Side chains at the interface of a nanobody and a PH domain

How does a protein grip a surface that is part grease, part charge and part bare backbone? That was the problem posed by the PH domain of FYVE, RhoGEF and PH domain-containing protein 3 from Pongo abelii. The site combined hydrophobic side chains on beta strands, an open strand edge, and a loop bearing both lysines and nonpolar residues. All structures and outcomes here were computed predictions, untested by experiment.

The target sequence was: ELIKEGQIQKLSAKNGTPQDRHLFLFNSMILYCVPKLRLMGQKFSVREKMDISGLQVQDIVKPNTAHTFIITGRKRSLELQTRTEEEKKEWIQIIQATIE

The starting nanobody was: EVQLVESGGGLVQPGGSLRLSCAASRFNIGDYLMYWVRQAPGKGLEWVSDIEAERGTTKYPDSVKGRFTISRDNAKNTLYLQMNSLRPEDTAVYYCAAAPEERISGYTFLLDEYRGQGTLVTVSS

The two are predicted to dock like this:
């Protein structure tokens, strides 16, 4: 059921500052997580569960931000940033394929 | 509703000891990941220790290992942190916290987290 997971940055709505996060894409949902303190082992605090039903993903091309996309669920949108343009495209592609 | 109430904080000299207590209500602490975090003035939260549900495996960061001991008394539904050989850098508000764990696809998720109001520990001459 787990399709893809990886480290990602979330852009702060307040000031645009990147914040470390972790995404887990399952066939029915996305879990948007904060990794717990490294010394507690590999545990993830769930900040948002987003159902695939009704989810949208949008590529963003902005002059001052790179490798950014948005996922939009029922309750909120998350503006996410990856380390490379290739990584962004991989996330968008697999999320869009899962939505179908 | 879940409540966590910390106690046992205070002023102590370097090299001294304190034992913090965390009284839990409306859930059984043996069923949850229980942990302590602290926040020094002007700093973020730092994990101090945890004790896993059921088996009770404990873990510590190097900064406190050998000096701090987490324990629990399931009959009294109380979590403890024994702090020995205290240093001025241990000064912080100490918080007790609890989280149910769920394993999915080999990963451990903390779905809900509860945290008390904190107890102040000051280590100073």
């Amino acid at each position: 059921e787990l399709i893809k997971e990886g480290q990602i940055q979330k852009l702060s709505a307040k000031n645009g500052t990147p914040q470390d996060r972790h995404l887990f894409l399952f066939n029915s949902m996305i879990l948007y997580c904060v990794p717990k303190l490294r010394l507690m082992g590999q545990k993830f605090s769930v900040r948002e569960k987003m159902d695939i039903s009704g989810l949208q993903v949008q590529d963003i091309v902005k002059p001052n931000t790179a490798h950014t996309f948005i996922i939009t669920g029922r309750k909120r949108s998350l503006e996410l940033q990856t380390r490379t343009e290739e990584e962004k495209k991989e996330w968008i592609q697999i999320i869009q394929a899962t939505i179908e | 509703e879940v409540q966590l109430v910390e106690s046992g904080g205070g002023l102590v000299q370097p090299g001294g000891s304190l034992r913090l207590s965390c009284a839990a209500s409306r859930f059984n602490i043996g069923d949850y990941l229980m942990y302590w975090v602290r926040q020094a003035p002007g700093k973020g939260l730092e994990w101090v220790s945890d004790i896993e549900a059921e088996r009770g495996t404990t873990k510590y960061p190097d900064s406190v290992k050998g000096r701090f001991t987490i324990s629990r008394d399931n009959a009294k539904n109380t979590l403890y942190l024994q702090m020995n050989s205290l240093r001025p850098e241990d000064t912080a508000v100490y918080y007790c916290a609890a989280a149910p764990e769920e394993r999915i696809s080999g990963y451990t998720f903390l779905l809900d987290e509860y945290r008390g109001q904190g107890t102040l520990v000051t280590v100073s001459s």

The binder's CDR3 loop made most of the contacts, pairing its backbone with target F44 and V46, while framework W47 leaned on target loop residues L37, L39 and M40. Each mutant was made from the best binder so far, the incumbent, and compared with it.

The first substitution was F109->M, at a CDR3 ring nestled among target F24, L31, C33, F44 and V46. The mutant ranked lower than the start. It had no reliable pose, but a flexible methionine may have suited this hydrophobic patch less than a rigid side chain.

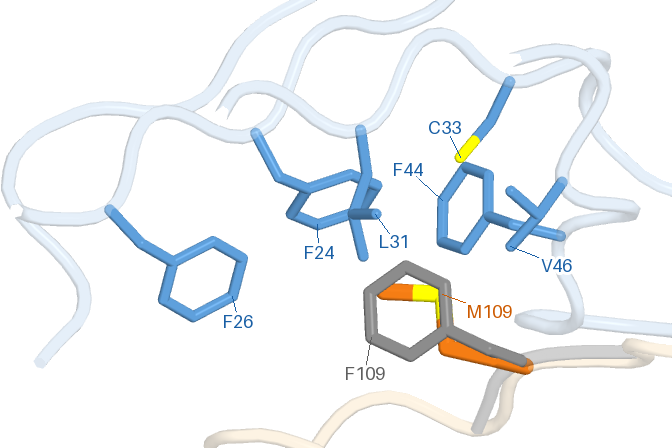
F109->M, with the old side chain gray, the new one orange, and target residues including F24, L31 and F44 blue. Here and below, any dashes link polar atoms that lie close in one sampled model; only those that persist from model to model count as bonds in the text.

In CDR1, Y35->W replaced a tyrosine that only grazed target K36. This mutant scored above the start and became the incumbent. The tryptophan rested on target M40, suggesting that its larger ring reached nonpolar surface the tyrosine had missed.

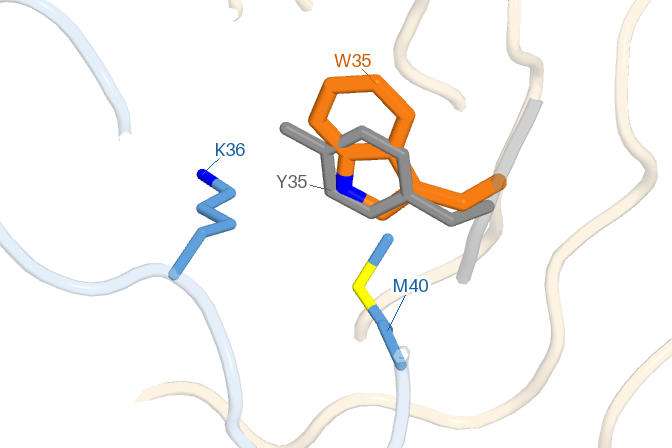
Y35->W with target K36 and M40.

Next, I104->V, S105->V and F109->Q came together. I104 had touched target F26, S105 target L2, and F109 the hydrophobic patch, now including F26. The mutant ranked far lower and could not be placed with confidence. A polar amide among nonpolar residues was a plausible cause, though no substitution was isolated.

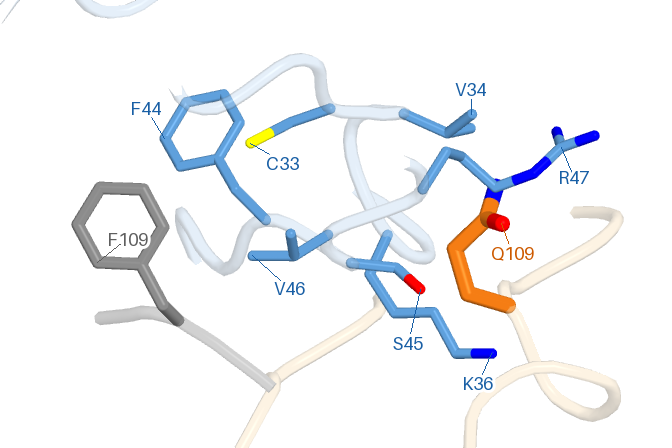
F109->Q overlaid on the incumbent's pose, near target C33, F44 and V46.

T108->S removed a methyl group from a CDR3 residue that lay against target K43 and shared a backbone hydrogen bond with target F44. The ranking hardly moved, and threonine stayed. Serine kept the bond but lost the K43 contact; among other shifts, binder E52 lost its salt bridge to that lysine. The backbone probably mattered more here than the methyl.

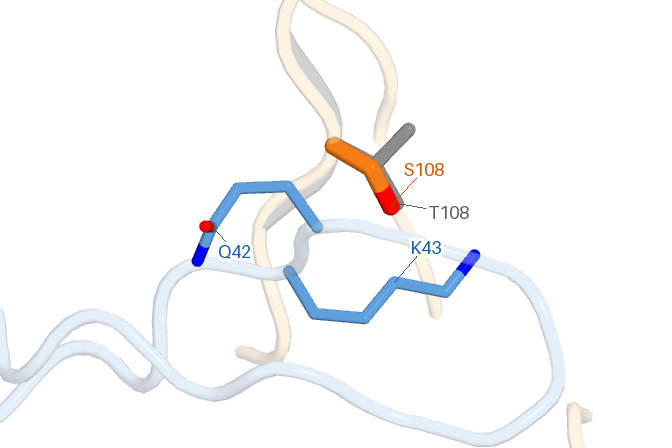
T108->S beside target Q42 and K43.

Another mutant combined I104->W, T108->L and E113->Y. The isoleucine had met target F26, the threonine target K43 and F44, and the glutamate had formed a salt bridge with target K36 and a hydrogen bond with target S45. It scored far below the incumbent, with no dependable pose. Added bulk, the lost charge, or both could have been responsible.

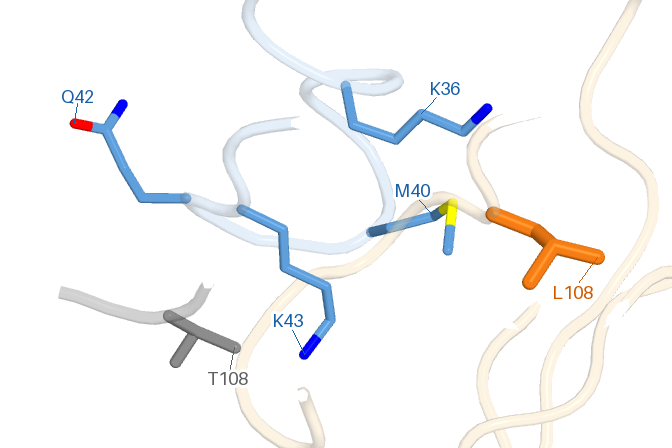
T108->L overlaid on the incumbent's pose, with target K36, M40, Q42 and K43.

In CDR2, D50->E added a methylene to an aspartate that sat against target M40. The mutant ranked far lower. No clear pose emerged to explain why, though the longer side chain may have pushed its charge into a space too tight or too nonpolar for it.

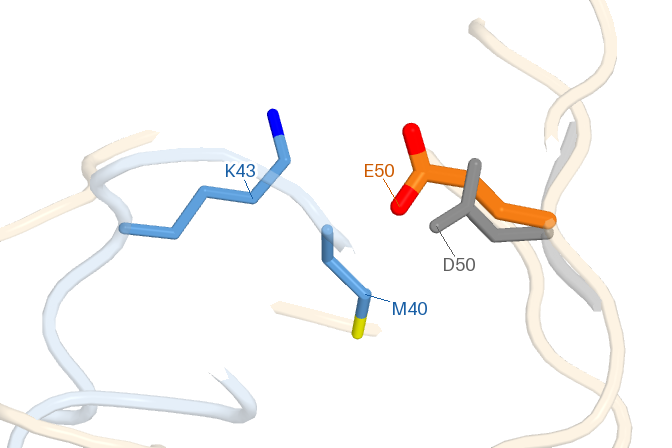
D50->E superimposed on the incumbent's pose, near target M40 and K43.

Then came E101->Q, T108->Y and L110->T, all in CDR3. E101 had made a salt bridge with target K43, which T108 also touched, while L110 lay on target K36 and bonded through its backbone to target F44 and V46. The combination scored far below the incumbent, and its placement was uncertain. It removed a charge and reshaped the strand-pairing segment, either of which might have hurt.

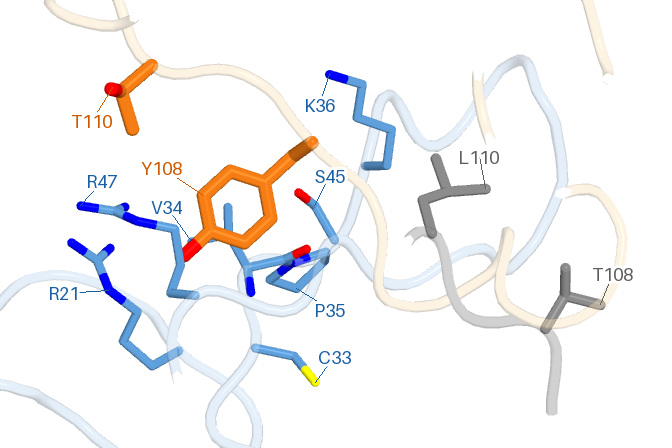
T108->Y and L110->T overlaid on the incumbent's pose, with target residues including C33, K36 and S45.

S105->Y put a ring where a small serine had touched target L2. This mutant ranked lower. The tyrosine reached target E1, L2 and F26, but binder W47, D50 and E52 lost their respective contacts with target L39, M40 and K43. The local gain apparently came at the expense of the hold on the target loop.

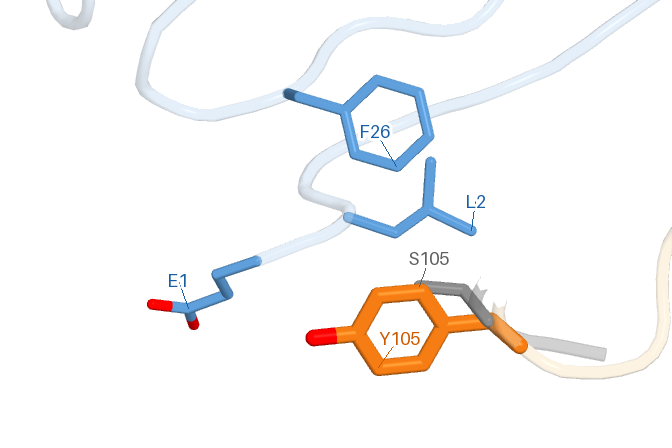
S105->Y with target E1, L2 and F26.

D50->T, T108->I and F109->V changed the residues lying against target M40, target K43 and the hydrophobic patch, respectively. The mutant scored about level with the incumbent, which was retained. T50 touched target L39, I108 kept the threonine's contacts, and V109 reached only target F24. Binder W35, I104 and Y107 gained contacts with target L39, F24 and H22, respectively, while some others were lost. Such repacking may have offset the smaller side chain, so the ring at 109 was dispensable in at least this combination.

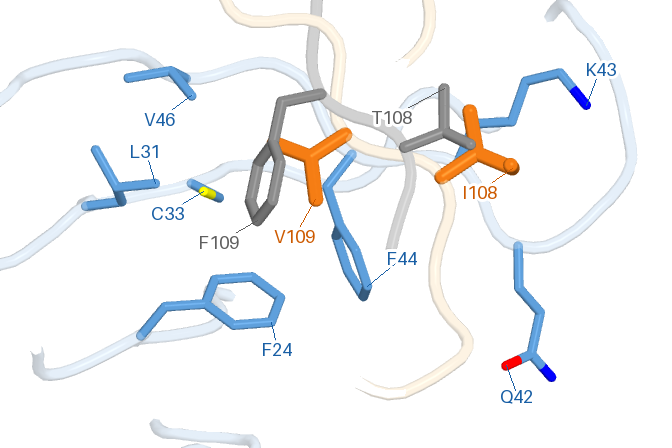
F109->V and T108->I with target residues including F24, K43 and F44.

S105->Y returned alongside Y107->G and F109->Y. S105 had touched target L2, and F109 the patch; Y107 had spread over target L2, E5, F24 and F44, hydrogen bonding to E5. The mutant ranked far lower and gave no trustworthy pose. Glycine removed a broad contact surface, but S105->Y had already cost something alone, and the blame could not be apportioned.

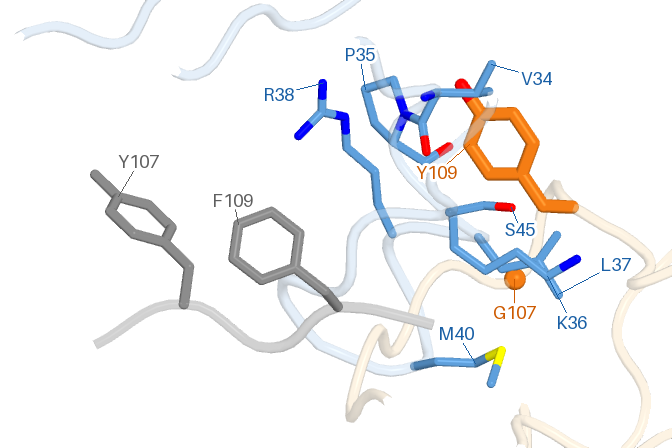
F109->Y and Y107->G overlaid on the incumbent's pose, with target residues including K36, L37 and M40.

E113->G deleted the side chain that engaged target K36 and S45. That alone put the mutant far below the incumbent. With no convincing pose remaining, the likely reading was that the carboxylate anchored this end of CDR3, although glycine could also have loosened the loop.

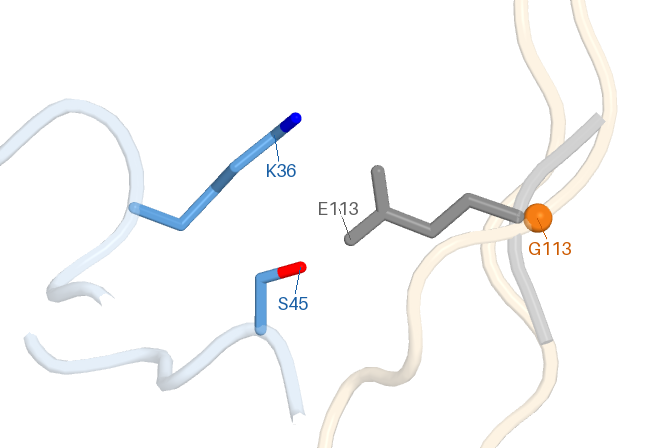
E113->G superimposed on the incumbent's pose, beside target K36 and S45.

F109->Y, now by itself, added a hydroxyl to the ring among target F24, F26, L31, C33, F44 and V46. The mutant ranked far lower, and its binding mode was unresolved. The patch presumably offered the hydroxyl neither room nor a hydrogen bonding partner.

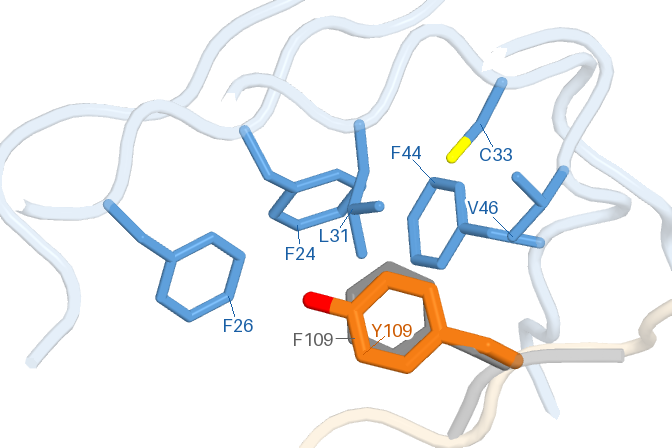
F109->Y among target F24, F26, L31, C33, F44 and V46.

E101->D shortened the acid that paired with target K43. It scored far below the incumbent, leaving no reliable pose. Since the charge was unchanged, the salt bridge probably depended on the reach of glutamate.

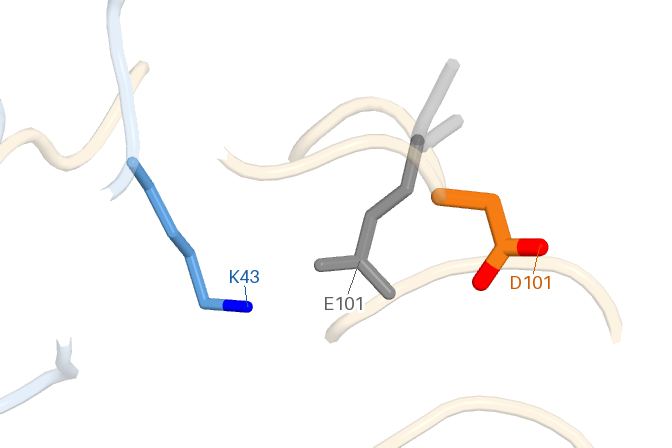
E101->D overlaid on the incumbent's pose, with target K43.

P100->L, T108->S and L111->F were made together in CDR3. P100 had no persistent target contact, T108 met target K43 and F44, and L111 touched target V46. The mutant ranked higher, and all three substitutions passed into the new incumbent. L100 still made no steady contact, S108 kept the threonine's partners, and F111 lay on target V46. Binder L110 gained target K43, while binder D50 and E52 lost target M40 and K43. These contacts did not clearly explain the gain. Serine alone had been neutral, so altered loop flexibility or the larger ring may have helped.

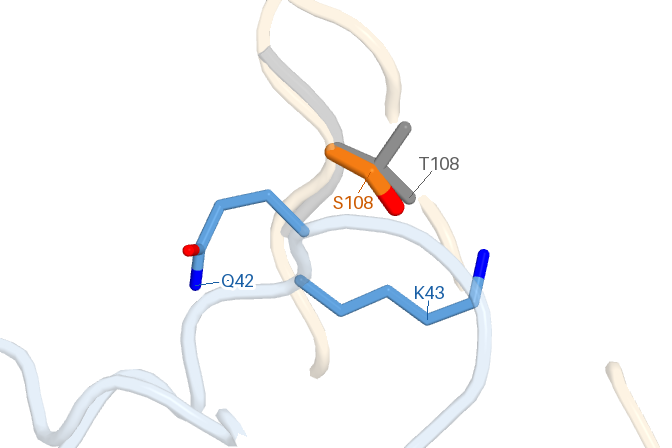
T108->S with target Q42 and K43.

On that background came E101->Q, Y107->V and L110->Q. E101 had paired with target K43, Y107 had covered target L2, E5, F24 and F44, and L110 had lain against target K36 and K43. The mutant scored far below the incumbent. Q101 made a hydrogen bond in place of the salt bridge, V107 retained only target F24 and F44, and Q110 kept just its backbone bonds. Strand pairing, it seemed, was insufficient without the surrounding side-chain contacts.

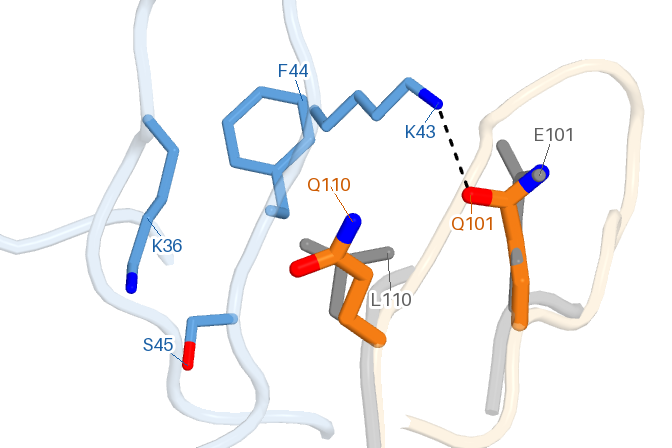
L110->Q and E101->Q with target K36, K43, F44 and S45.

Y107->N, L110->F and F111->W altered the tyrosine bonded to target E5, the leucine on the target lysines, and the ring on target V46. This combination ranked far lower, with no credible placement. Loss of the tyrosine's surface or crowding along the strand could each have accounted for it.

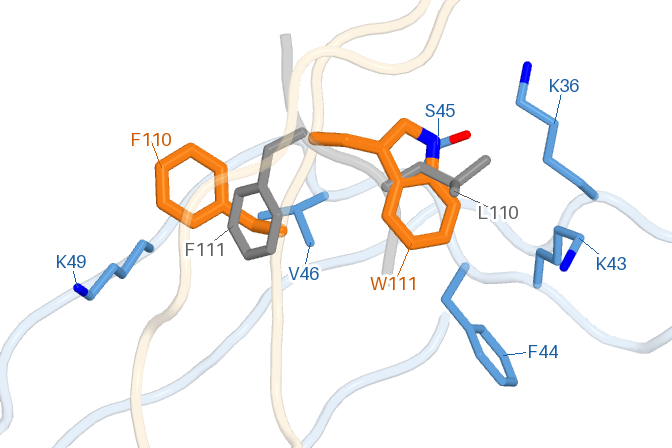
L110->F and F111->W overlaid on the incumbent's pose, with target residues including K36, K43 and V46.

I104->D introduced a charge where isoleucine had rested on target F26. The mutant scored far below the incumbent. Aspartate still touched that ring, but the binder shifted its pose, probably because a carboxylate is costly to strip of water against a nonpolar surface.

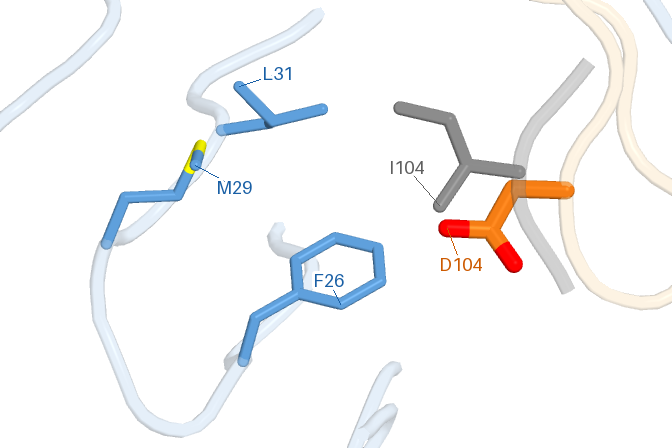
I104->D with target F26, M29 and L31.

S108->D placed an acid at the serine that touched target K43 and paired with the backbone of target F44. The ranking was essentially unchanged, and serine stayed. Aspartate preserved both contacts and added a salt bridge to the lysine. That may have been worth little because binder E101 already paired with the same charge.

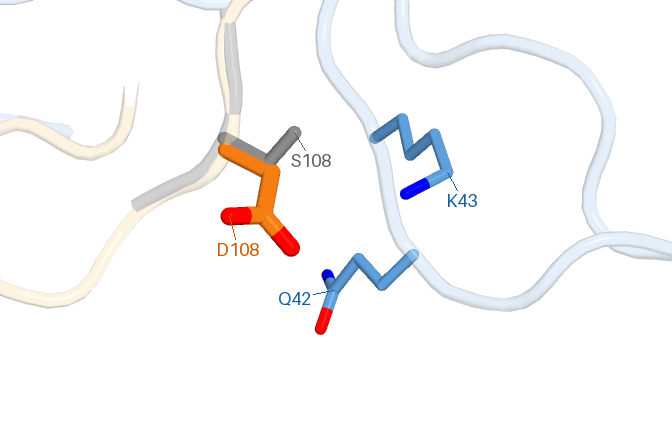
S108->D beside target Q42 and K43.

The best design overall carried Y35->W, P100->L, T108->S and L111->F. It ranked far higher than the start, and its interface was predicted with moderate confidence.

Its sequence was: EVQLVESGGGLVQPGGSLRLSCAASRFNIGDYLMWWVRQAPGKGLEWVSDIEAERGTTKYPDSVKGRFTISRDNAKNTLYLQMNSLRPEDTAVYYCAAALEERISGYSFLFDEYRGQGTLVTVSS

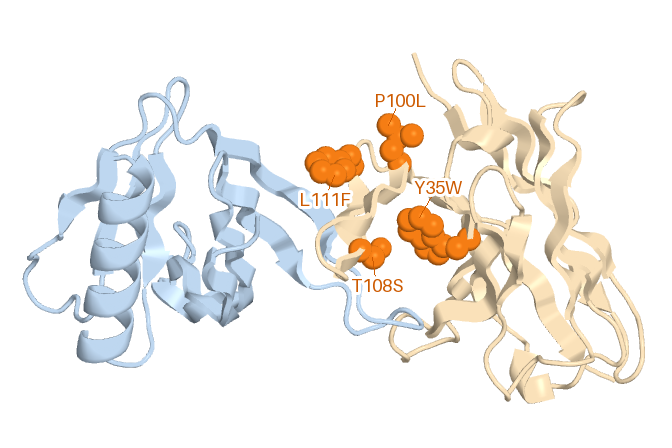
The whole final complex, with the target pale blue, the binder pale orange, and side chains that differ from the start as orange spheres.

What the predictions favored was a CDR3 whose backbone at 108 and 110 paired with target F44 and V46, supported by nonpolar side chains. These were I104 on target F26, Y107 across target L2, F24 and F44 with a hydrogen bond to target E5, and F109 in the hydrophobic patch, where valine passed only in combination. Glutamates at 101 and 113 met target K43 and K36, and tryptophan was preferred to tyrosine at 35. The evidence for binder L100, Y107, L110 and F111 came only from combined substitutions, while position 108 accepted serine, threonine, aspartate and, in combination, isoleucine.

The predictions disfavored methionine or polar groups at 109, an acid at 104, a bulky ring at 105, and removal of the side chain at 113. They also distinguished acids by length, so that a single methylene added at 50 or removed at 101 sent a design far down the ranking.